# Shaping a nanobody against a Streptomycetaceae cupin

The target is a cupin from Streptomycetaceae, possibly one domain of a larger protein: MHVKTATGDELIRKNGCDIRQLYPWDGVVTPPWNSTLCSIRPTESSTPHGHDTDETFIFVSGRGRARVADEERDVVPGDVIYIPHGTDHIVTNVSADEPLTFVSIYWLQPAQ

The starting binder is a nanobody (VHH): EVQLVESGGRLVRTGGSLRLSCAASGLPSSSYEMSWFRQAPGKEREVVADIEYPRGLPWHADFVKGRFTISRDNAKNTVYLQMNSLKPEDTAVYYCARLTNTASGYRAHWGQGTQVTVSS

Here is the predicted structure of the unmutated complex.
Amino acid sequence: MHVKTATGDELIRKNGCDIRQLYPWDGVVTPPWNSTLCSIRPTESSTPHGHDTDETFIFVSGRGRARVADEERDVVPGDVIYIPHGTDHIVTNVSADEPLTFVSIYWLQPAQ
Amino acid sequence: EVQLVESGGRLVRTGGSLRLSCAASGLPSSSYEMSWFRQAPGKEREVVADIEYPRGLPWHADFVKGRFTISRDNAKNTVYLQMNSLKPEDTAVYYCARLTNTASGYRAHWGQGTQVTVSS
């Protein structure tokens, strides 16, 4: 069993989020995808951006609103969203007092 | 031990250009991320650009897209930040960082920083 506890991780400010890398996990496993644990502070938003990668967000705690291209919806824990490569997206924490936390998984298209 | 030495920060006028360099030594040859961060007075340190190893994909924050370009010279073990069309709001201390994710945790290894000042 390989375990990395949250107490070992530094919070790095990226893209309007507090970020913790999950994968690659150097010295343990490098899957064909990357993953981060992202937290958005109360009332803040991620910065708008698009990537060459496909992404999926899995919402863990808090409540928010996601915009992907020209579509918007509320997001709650257990929700999963898919963001095609090259698609702009913003996630907003709509809570005044609790963080919005989600797992991001992103990868290059399979023909790469 | 990892050593990161930034250089190239100076005073420039609005609209000017500047290239920052980050010389790295003591790095293991494994997966890692090299990043440029900046910190303006009274603000949190924030990422400006990064370059992922081994794939070498560059990324730039929206507030610098089209103006700044991150690059890497593997032979010199050096990462660069080319800064064009500089604005007064780009005034900050710029830090080079190596980001690693190991069994010990996700960690940033910071350089000492280099001051960039953009005058009007």

Residues are numbered sequentially along each chain, without an antibody numbering scheme. All structures and outcomes here are computed predictions, unverified by experiment.

The site combines target strands, carrying Ile12, Lys14, Arg20 and Gln21, with nearby loops, carrying the acidic Asp9, Glu10 and Asp26. Of the nanobody's three binding loops, CDR1 lies beside target Asp26, CDR2 reaches target Lys14, Asn34 and Leu108, and CDR3 runs along the target segments from Gly8 to Ile12 and Arg20 to Asp26. The framework also takes part, with binder Phe37 resting on target Ile12.

Each variant is made from, and compared with, the working design, meaning the best design so far.

## 1. Y106Q

If Y106Q is made, the binder is predicted to bind the target worse. Binder Tyr106, in CDR3, lies against target Asp9, Ile12, Arg20 and Gln21, while its backbone hydrogen-bonds to Asp9 and Glu10. Glutamine keeps those bonds and adds others to the target backbone at Glu10, Ile19 and Gln21, but gives up the packing on Ile12 and Gln21.

Elsewhere, binder Phe37 and Trp110 gain packing, and binder Glu44 loses its salt bridge to target Arg41. The new hydrogen bonds apparently cannot replace a well-seated aromatic ring. Tyrosine stays.

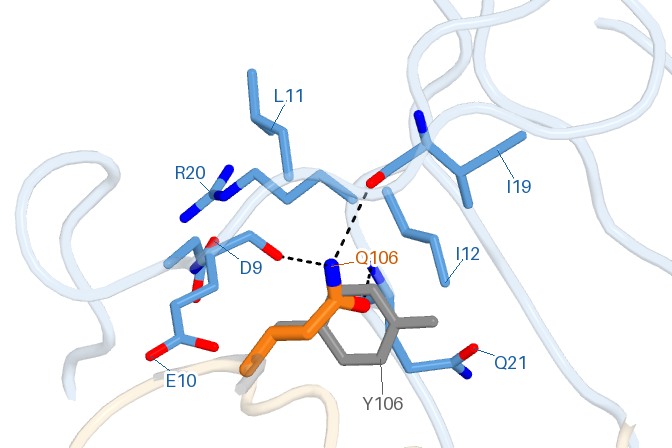
Y106Q, with the old side chain in gray, the new one in orange and target residues, including Asp9, Ile12, Arg20 and Gln21, in blue. In every panel, a dashed line is a polar contact in that particular model; the text counts only contacts that most of the models share.

## 2. S31T

The modelled interaction of the S31T variant gains strength over the working design. This CDR1 position only grazes target Asp26, whether it holds serine or threonine, so the contacts do not explain the gain. Threonine keeps the hydroxyl and adds a methyl branch, which might steady the loop. S31T is carried forward.

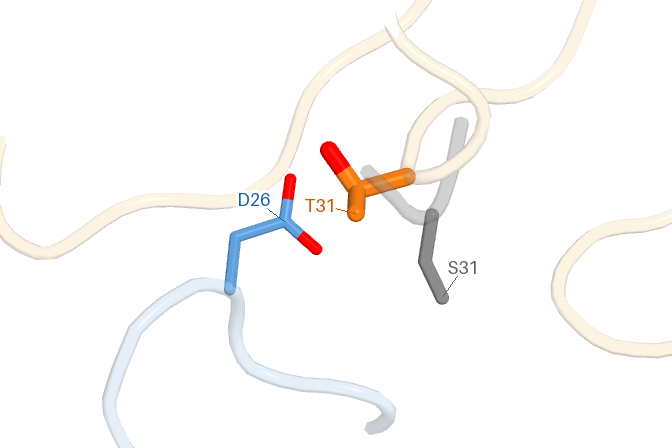
S31T beside target Asp26.

## 3. E33T

Against the target, the E33T variant is predicted to perform better than the working design. Binder Glu33, in CDR1, forms a salt bridge with target Lys14, whereas threonine makes only faint contact with target Gln21. Nearby, however, target Asp26 gains hydrogen bonds from the backbone of binder Ser30 and from both the backbone and side chain of Thr31.

Target Lys14 already has a partner in binder Asp50, so the lost bridge may be dispensable, and a shorter, neutral residue may let CDR1 settle closer. E33T joins the working design.

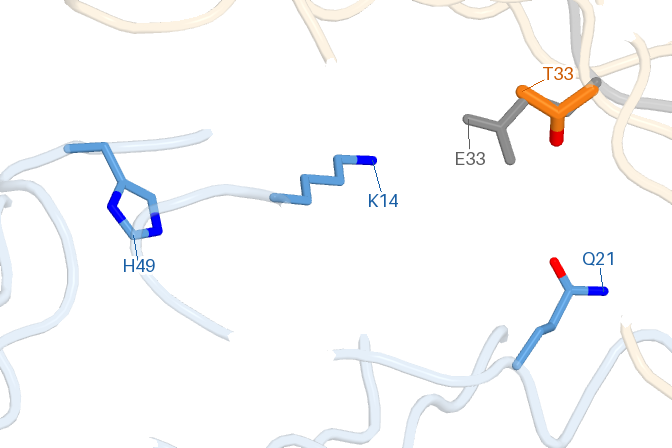
E33T with target Lys14, Gln21 and His49.

## 4. P28T

With P28T, the binder is expected to perform like the working design. Neither residue makes lasting contact with the target from this CDR1 position. Replacing proline frees the backbone, but that seems to matter little here. The change is not kept.

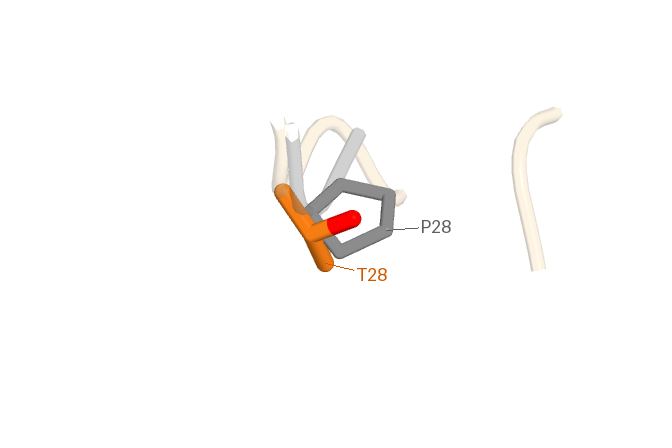
P28T, with no target residue near enough to be drawn.

## 5. Y106T

If Y106T is made, the model has the binder binding worse. Threonine preserves the backbone bonds to target Asp9 and Glu10 and adds a hydrogen bond to the backbone of Gln21, but the ring's packing disappears. Neighbouring contacts shift too: binder Thr102 bonds to target Lys4 instead of Trp25, and target Glu10 gains a bond from binder Trp110 while losing the packing of Arg107.

As with glutamine, a smaller polar residue seems a poor exchange for the surface that tyrosine covers. The working design is unchanged.

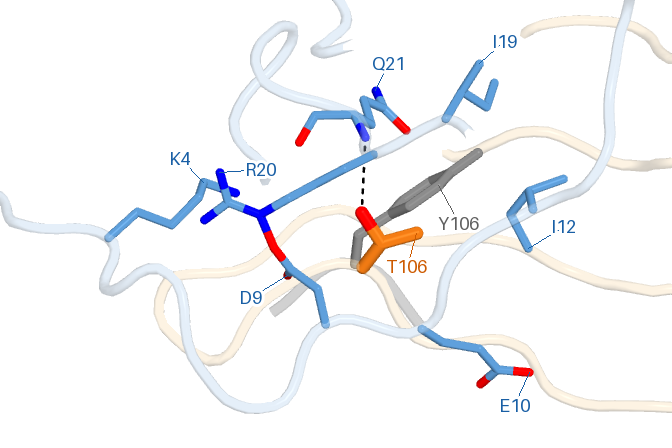
Y106T among target Asp9, Glu10, Ile12, Arg20 and Gln21.

## 6. T31M and N101W

The predicted interaction of the variant with T31M and N101W loses a great deal of strength against the working design. Before the changes, binder Thr31 hydrogen-bonds to target Asp26. Binder Asn101, in CDR3, bonds to target Lys4 and the backbone of Leu22 and Pro24, rests on Gln21, and pairs backbone to backbone with Asp26.

The variant cannot be placed reliably on the target, so its contacts are unknown. A bulky indole is unlikely to reproduce the bonding of a small amide, and methionine lacks threonine's hydroxyl, but the two effects cannot be separated. Both changes are dropped.

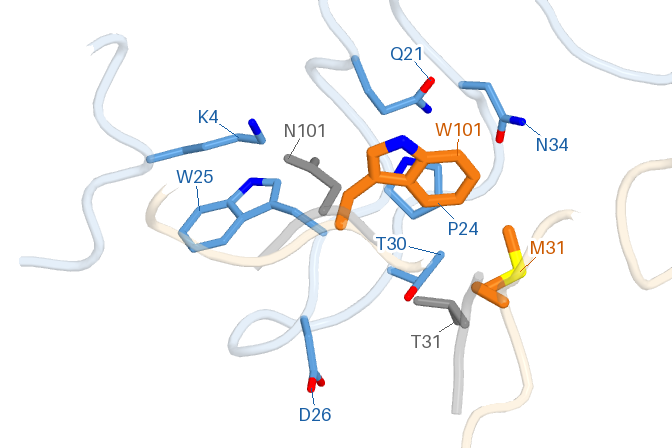
N101W and T31M with target Lys4, Gln21, Pro24, Asp26 and Thr30.

## 7. A103P

Against the target, the A103P variant is computed to perform on par with the working design. Binder Ala103, in CDR3, brushes target Val3, Lys4 and Trp25. Proline settles against target Val28, while the backbone bond from binder Ser30 to target Asp26 is lost. The small hydrophobic gain may simply offset that loss. Alanine stays.

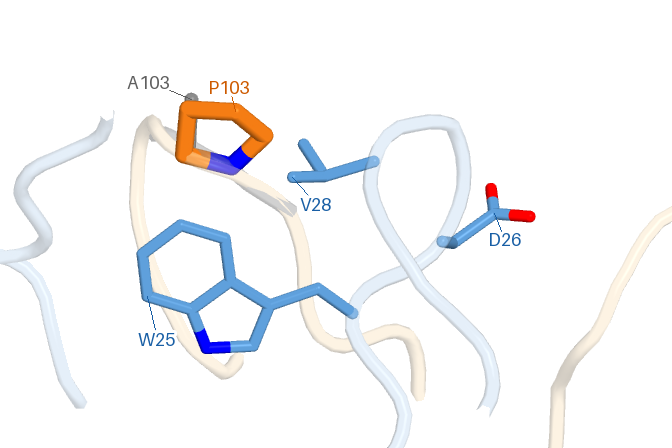
A103P near target Trp25, Asp26 and Val28.

## 8. D50R

With D50R, the binder is predicted to underperform the working design by a wide margin. Binder Asp50, in CDR2, forms a salt bridge with target Lys14, and with arginine there the model finds no trustworthy arrangement of the complex. The likely cause is that a longer, positive side chain both removes the attraction and repels the lysine. Aspartate is retained.

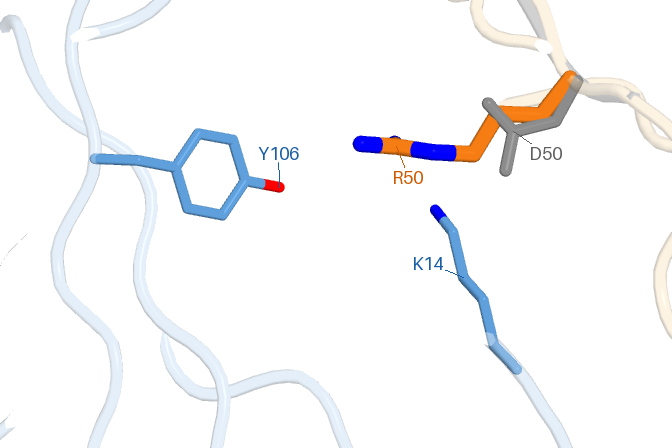
D50R, laid onto the earlier design's pose, with target Lys14 and target Tyr106.

## 9. T31N

If T31N is made, the binder is expected to bind about equally well. Binder Thr31 bonds to target Asp26 through both side chain and backbone. Asparagine keeps the backbone bond, lies against target Pro24 and Asp26, and hydrogen-bonds to target Thr30.

Binder Glu52 also gains packing on target Tyr106, while binder Ser30 loses its backbone bond to Asp26. These look like comparable ways for a compact polar residue to meet the same loop. Threonine stays.

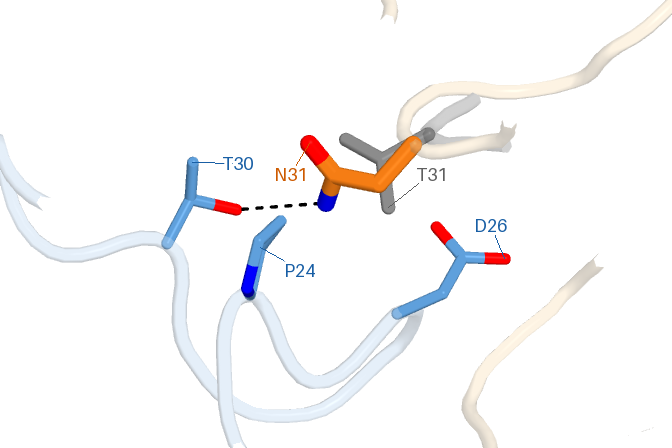
T31N with target Pro24, Asp26 and Thr30.

## 10. G105W and A108V

The computed interaction of the variant with G105W and A108V is far weaker than that of the working design. In CDR3, binder Gly105 sits lightly against target Lys4, Gly8 and Asp9, and tryptophan, despite its size, only skims the latter two. Binder Ala108 has a backbone hydrogen bond to target Glu10, which fades to a marginal contact with valine.

Binder Thr102 gains a bond to target Lys4, but binder Ser30, Val47 and Tyr106 lose backbone bonds to target Asp26, Arg13 and Asp9, respectively. Such scattered losses suggest that added bulk shifts the binder, though this pair alone cannot show which change is responsible. Neither is kept.

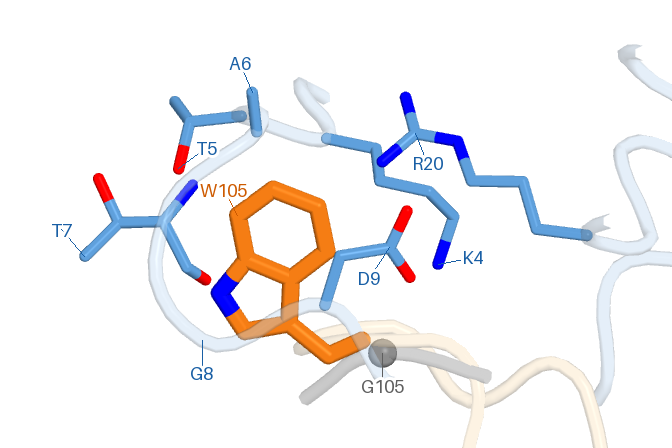
G105W beside target Lys4 through Asp9 and Arg20.

## 11. R107N

Against the target, the R107N variant is predicted to perform worse than the working design. Binder Arg107, in CDR3, hydrogen-bonds to the backbone of target Gly8 and lies along Glu10. Asparagine hardly reaches either. Arginine's length, and perhaps its positive charge beside an acidic loop, appear to suit this spot, and it remains in place.

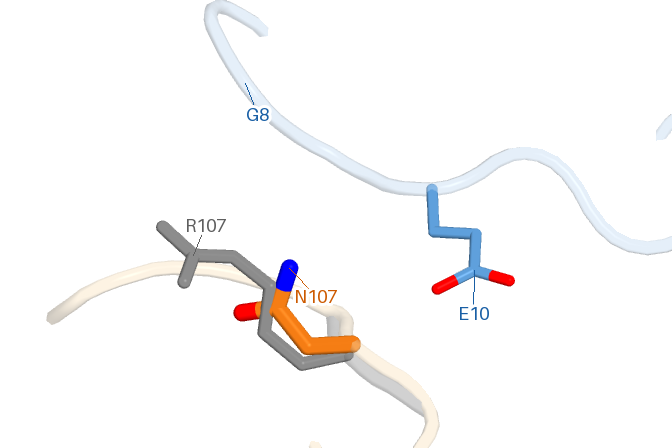
R107N with target Gly8 and Glu10.

## 12. S30N

With S30N, the modelled binder performs like the working design. Binder Ser30, in CDR1, bonds to target Asp26 through its hydroxyl and backbone, whereas asparagine makes only glancing contact. Those bonds seem expendable, possibly because binder Thr31 and Asn101 also hold Asp26. The change is not adopted.

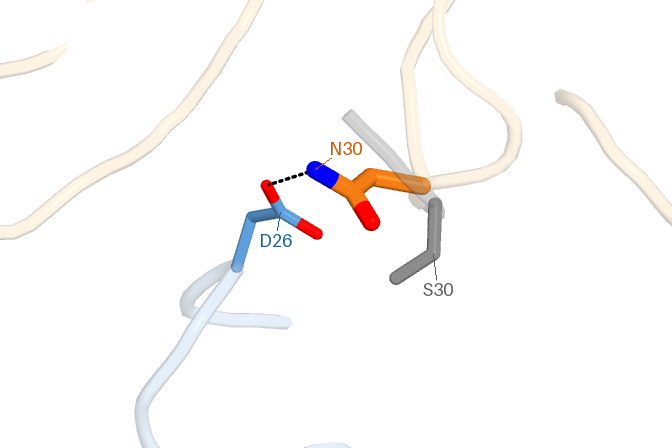
S30N beside target Asp26.

## 13. Y106W

If Y106W is made, the binder is predicted to bind worse. Tryptophan covers the same target residues as tyrosine (Asp9, Ile12, Arg20 and Gln21) and keeps the backbone bonds to Asp9 and Glu10. The visible loss lies in the framework, where binder Val47 no longer pairs with the backbone of target Arg13.

The local contacts do not explain the result, although the larger ring may nudge the binder out of register. Taken with glutamine and threonine, this suggests that the position needs both a ring and a close match in size. Tyrosine stays.

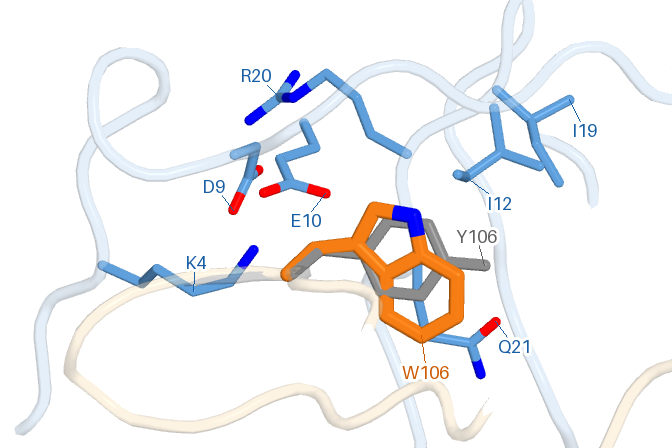
Y106W among target Asp9, Glu10, Ile12, Arg20 and Gln21.

## 14. T31R and L57Y

The modelled interaction of the variant with T31R and L57Y loses strength against the working design. Arginine at binder position 31 leans on target Pro24 but lacks threonine's hydrogen bonds to Asp26. In CDR2, tyrosine rests on target Leu108 just as binder Leu57 does.

Target Asp26 also loses its bonds from binder Ser30, though it gains one from the backbone of Asn101, and binder Glu52 loses its bond to target Tyr106. A loosened CDR1 is a plausible cause, but neither change is tested alone. Both are set aside.

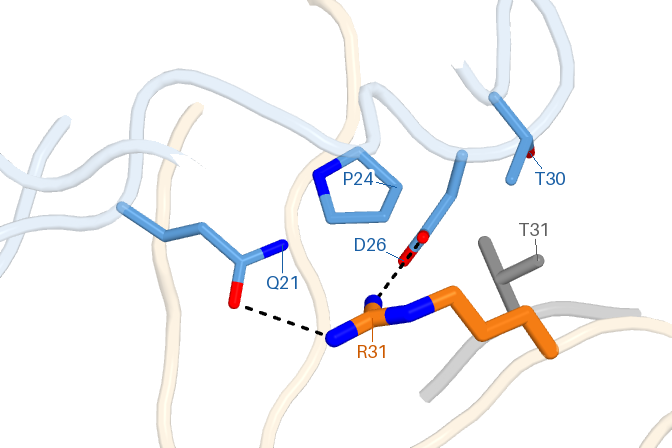
T31R with target Gln21, Pro24, Asp26 and Thr30.

## 15. G105I

Against the target, the G105I variant is expected to perform far worse than the working design. Isoleucine presses on target Gly8, which binder Gly105 only approaches, and binder Lys65 gains a bond to the backbone of target Gly50. However, binder Leu99 comes away from target Ile12, and binder Ser30 and Thr31 lose their backbone bonds to target Asp26.

Glycine has no side chain and can adopt backbone angles that other residues resist. Either property could be what lets CDR3 sit closely here. Glycine is retained.

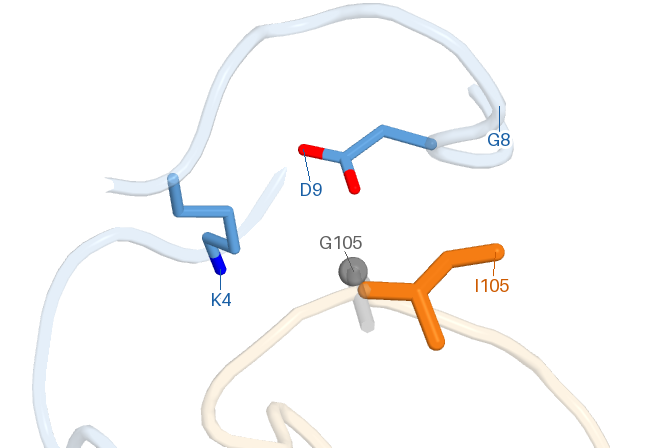
G105I with target Lys4, Gly8 and Asp9.

## 16. G105W

With G105W alone, the binder is predicted to fall far short of the working design. Tryptophan turns glycine's light touch into packing on target Gly8, and binder Thr100 and Asn101 gain contact with target Asp26 and Trp25, respectively. Meanwhile, binder Ser30 and Thr31 each lose a bond to Asp26, and binder Arg55 leaves target Leu108.

G105W is therefore enough to cause a loss like that of variant 10, leaving the effect of A108V unknown. Both an aliphatic and an aromatic replacement seem to buy local contact at the expense of the wider fit. Glycine stays.

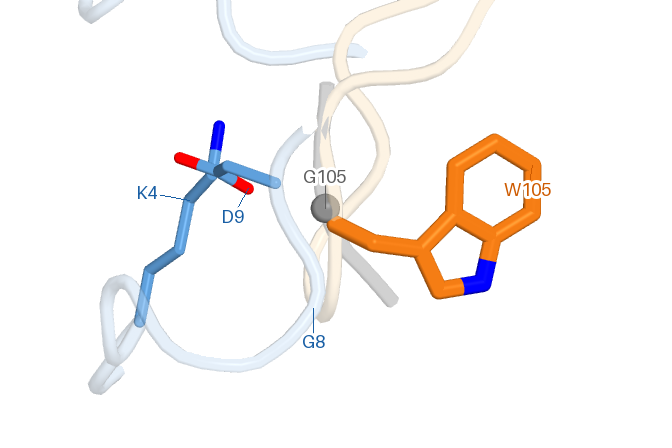
G105W with target Lys4, Gly8 and Asp9.

## 17. L57I and P58I

If L57I and P58I are made, the binder is predicted to bind better. In CDR2, binder Leu57 rests on target Leu108, and isoleucine reaches target Thr53 as well. Binder Pro58 has no persistent contact, and its replacement just brushes target His51.

Elsewhere, binder Glu52 gains a salt bridge to target Lys14, and binder Thr31 gains packing on target Asp26 and Thr30. Binder Ser30 loses its bonds to Asp26, and Arg55 its packing on Leu108. Different branching at position 57 or a freer backbone at 58 may reseat the loop, but the credit belongs to the pair. Both changes are carried forward.

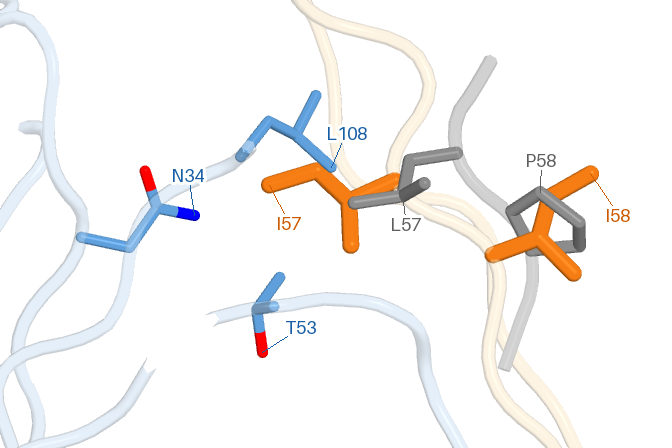
L57I and P58I with target Asn34, Thr53 and Leu108.

## The resulting design

The best design overall is variant 17, which carries S31T, E33T, L57I and P58I and is predicted to bind far better than the starting nanobody.

Its sequence is: EVQLVESGGRLVRTGGSLRLSCAASGLPSSTYTMSWFRQAPGKEREVVADIEYPRGIIWHADFVKGRFTISRDNAKNTVYLQMNSLKPEDTAVYYCARLTNTASGYRAHWGQGTQVTVSS

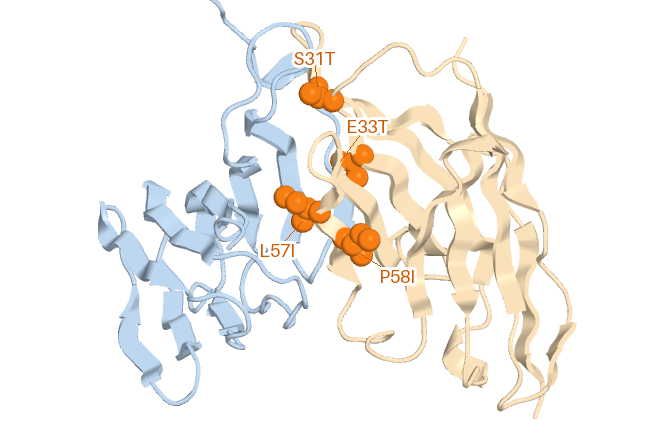
The whole final complex, with the target in pale blue, the binder in pale orange and the side chains that differ from the start as orange spheres.

## What this target wants from a binder

In CDR3, the predictions favor glycine at 105, tyrosine at 106 to cover target Asp9, Ile12, Arg20 and Gln21, and arginine at 107 to reach target Gly8 and Glu10. Binder Asn101 supplies a polar network that looks worth preserving, although it is changed only as part of a pair.

In CDR2, they favor negative charge facing target Lys14, supplied by binder Asp50 and, in the final model, Glu52. They also favor isoleucines at 57 and 58 together, with the former against target Thr53 and Leu108. Framework residues Phe37 and Val47 contact the target strand from Ile12 to Lys14, but alternatives there are untested.

In CDR1, they favor a compact polar residue at 31, threonine or asparagine, beside target Asp26, and threonine over glutamate at 33. Binder positions 28 and 30, like 103 in CDR3, tolerate the one substitution tried at each.

The predictions argue against bulk at binder position 105, arginine at 50, a short side chain at 107, and either small polar residues or tryptophan at 106. A new hydrogen bond or packing contact appears to help only when the rest of the interface stays well seated.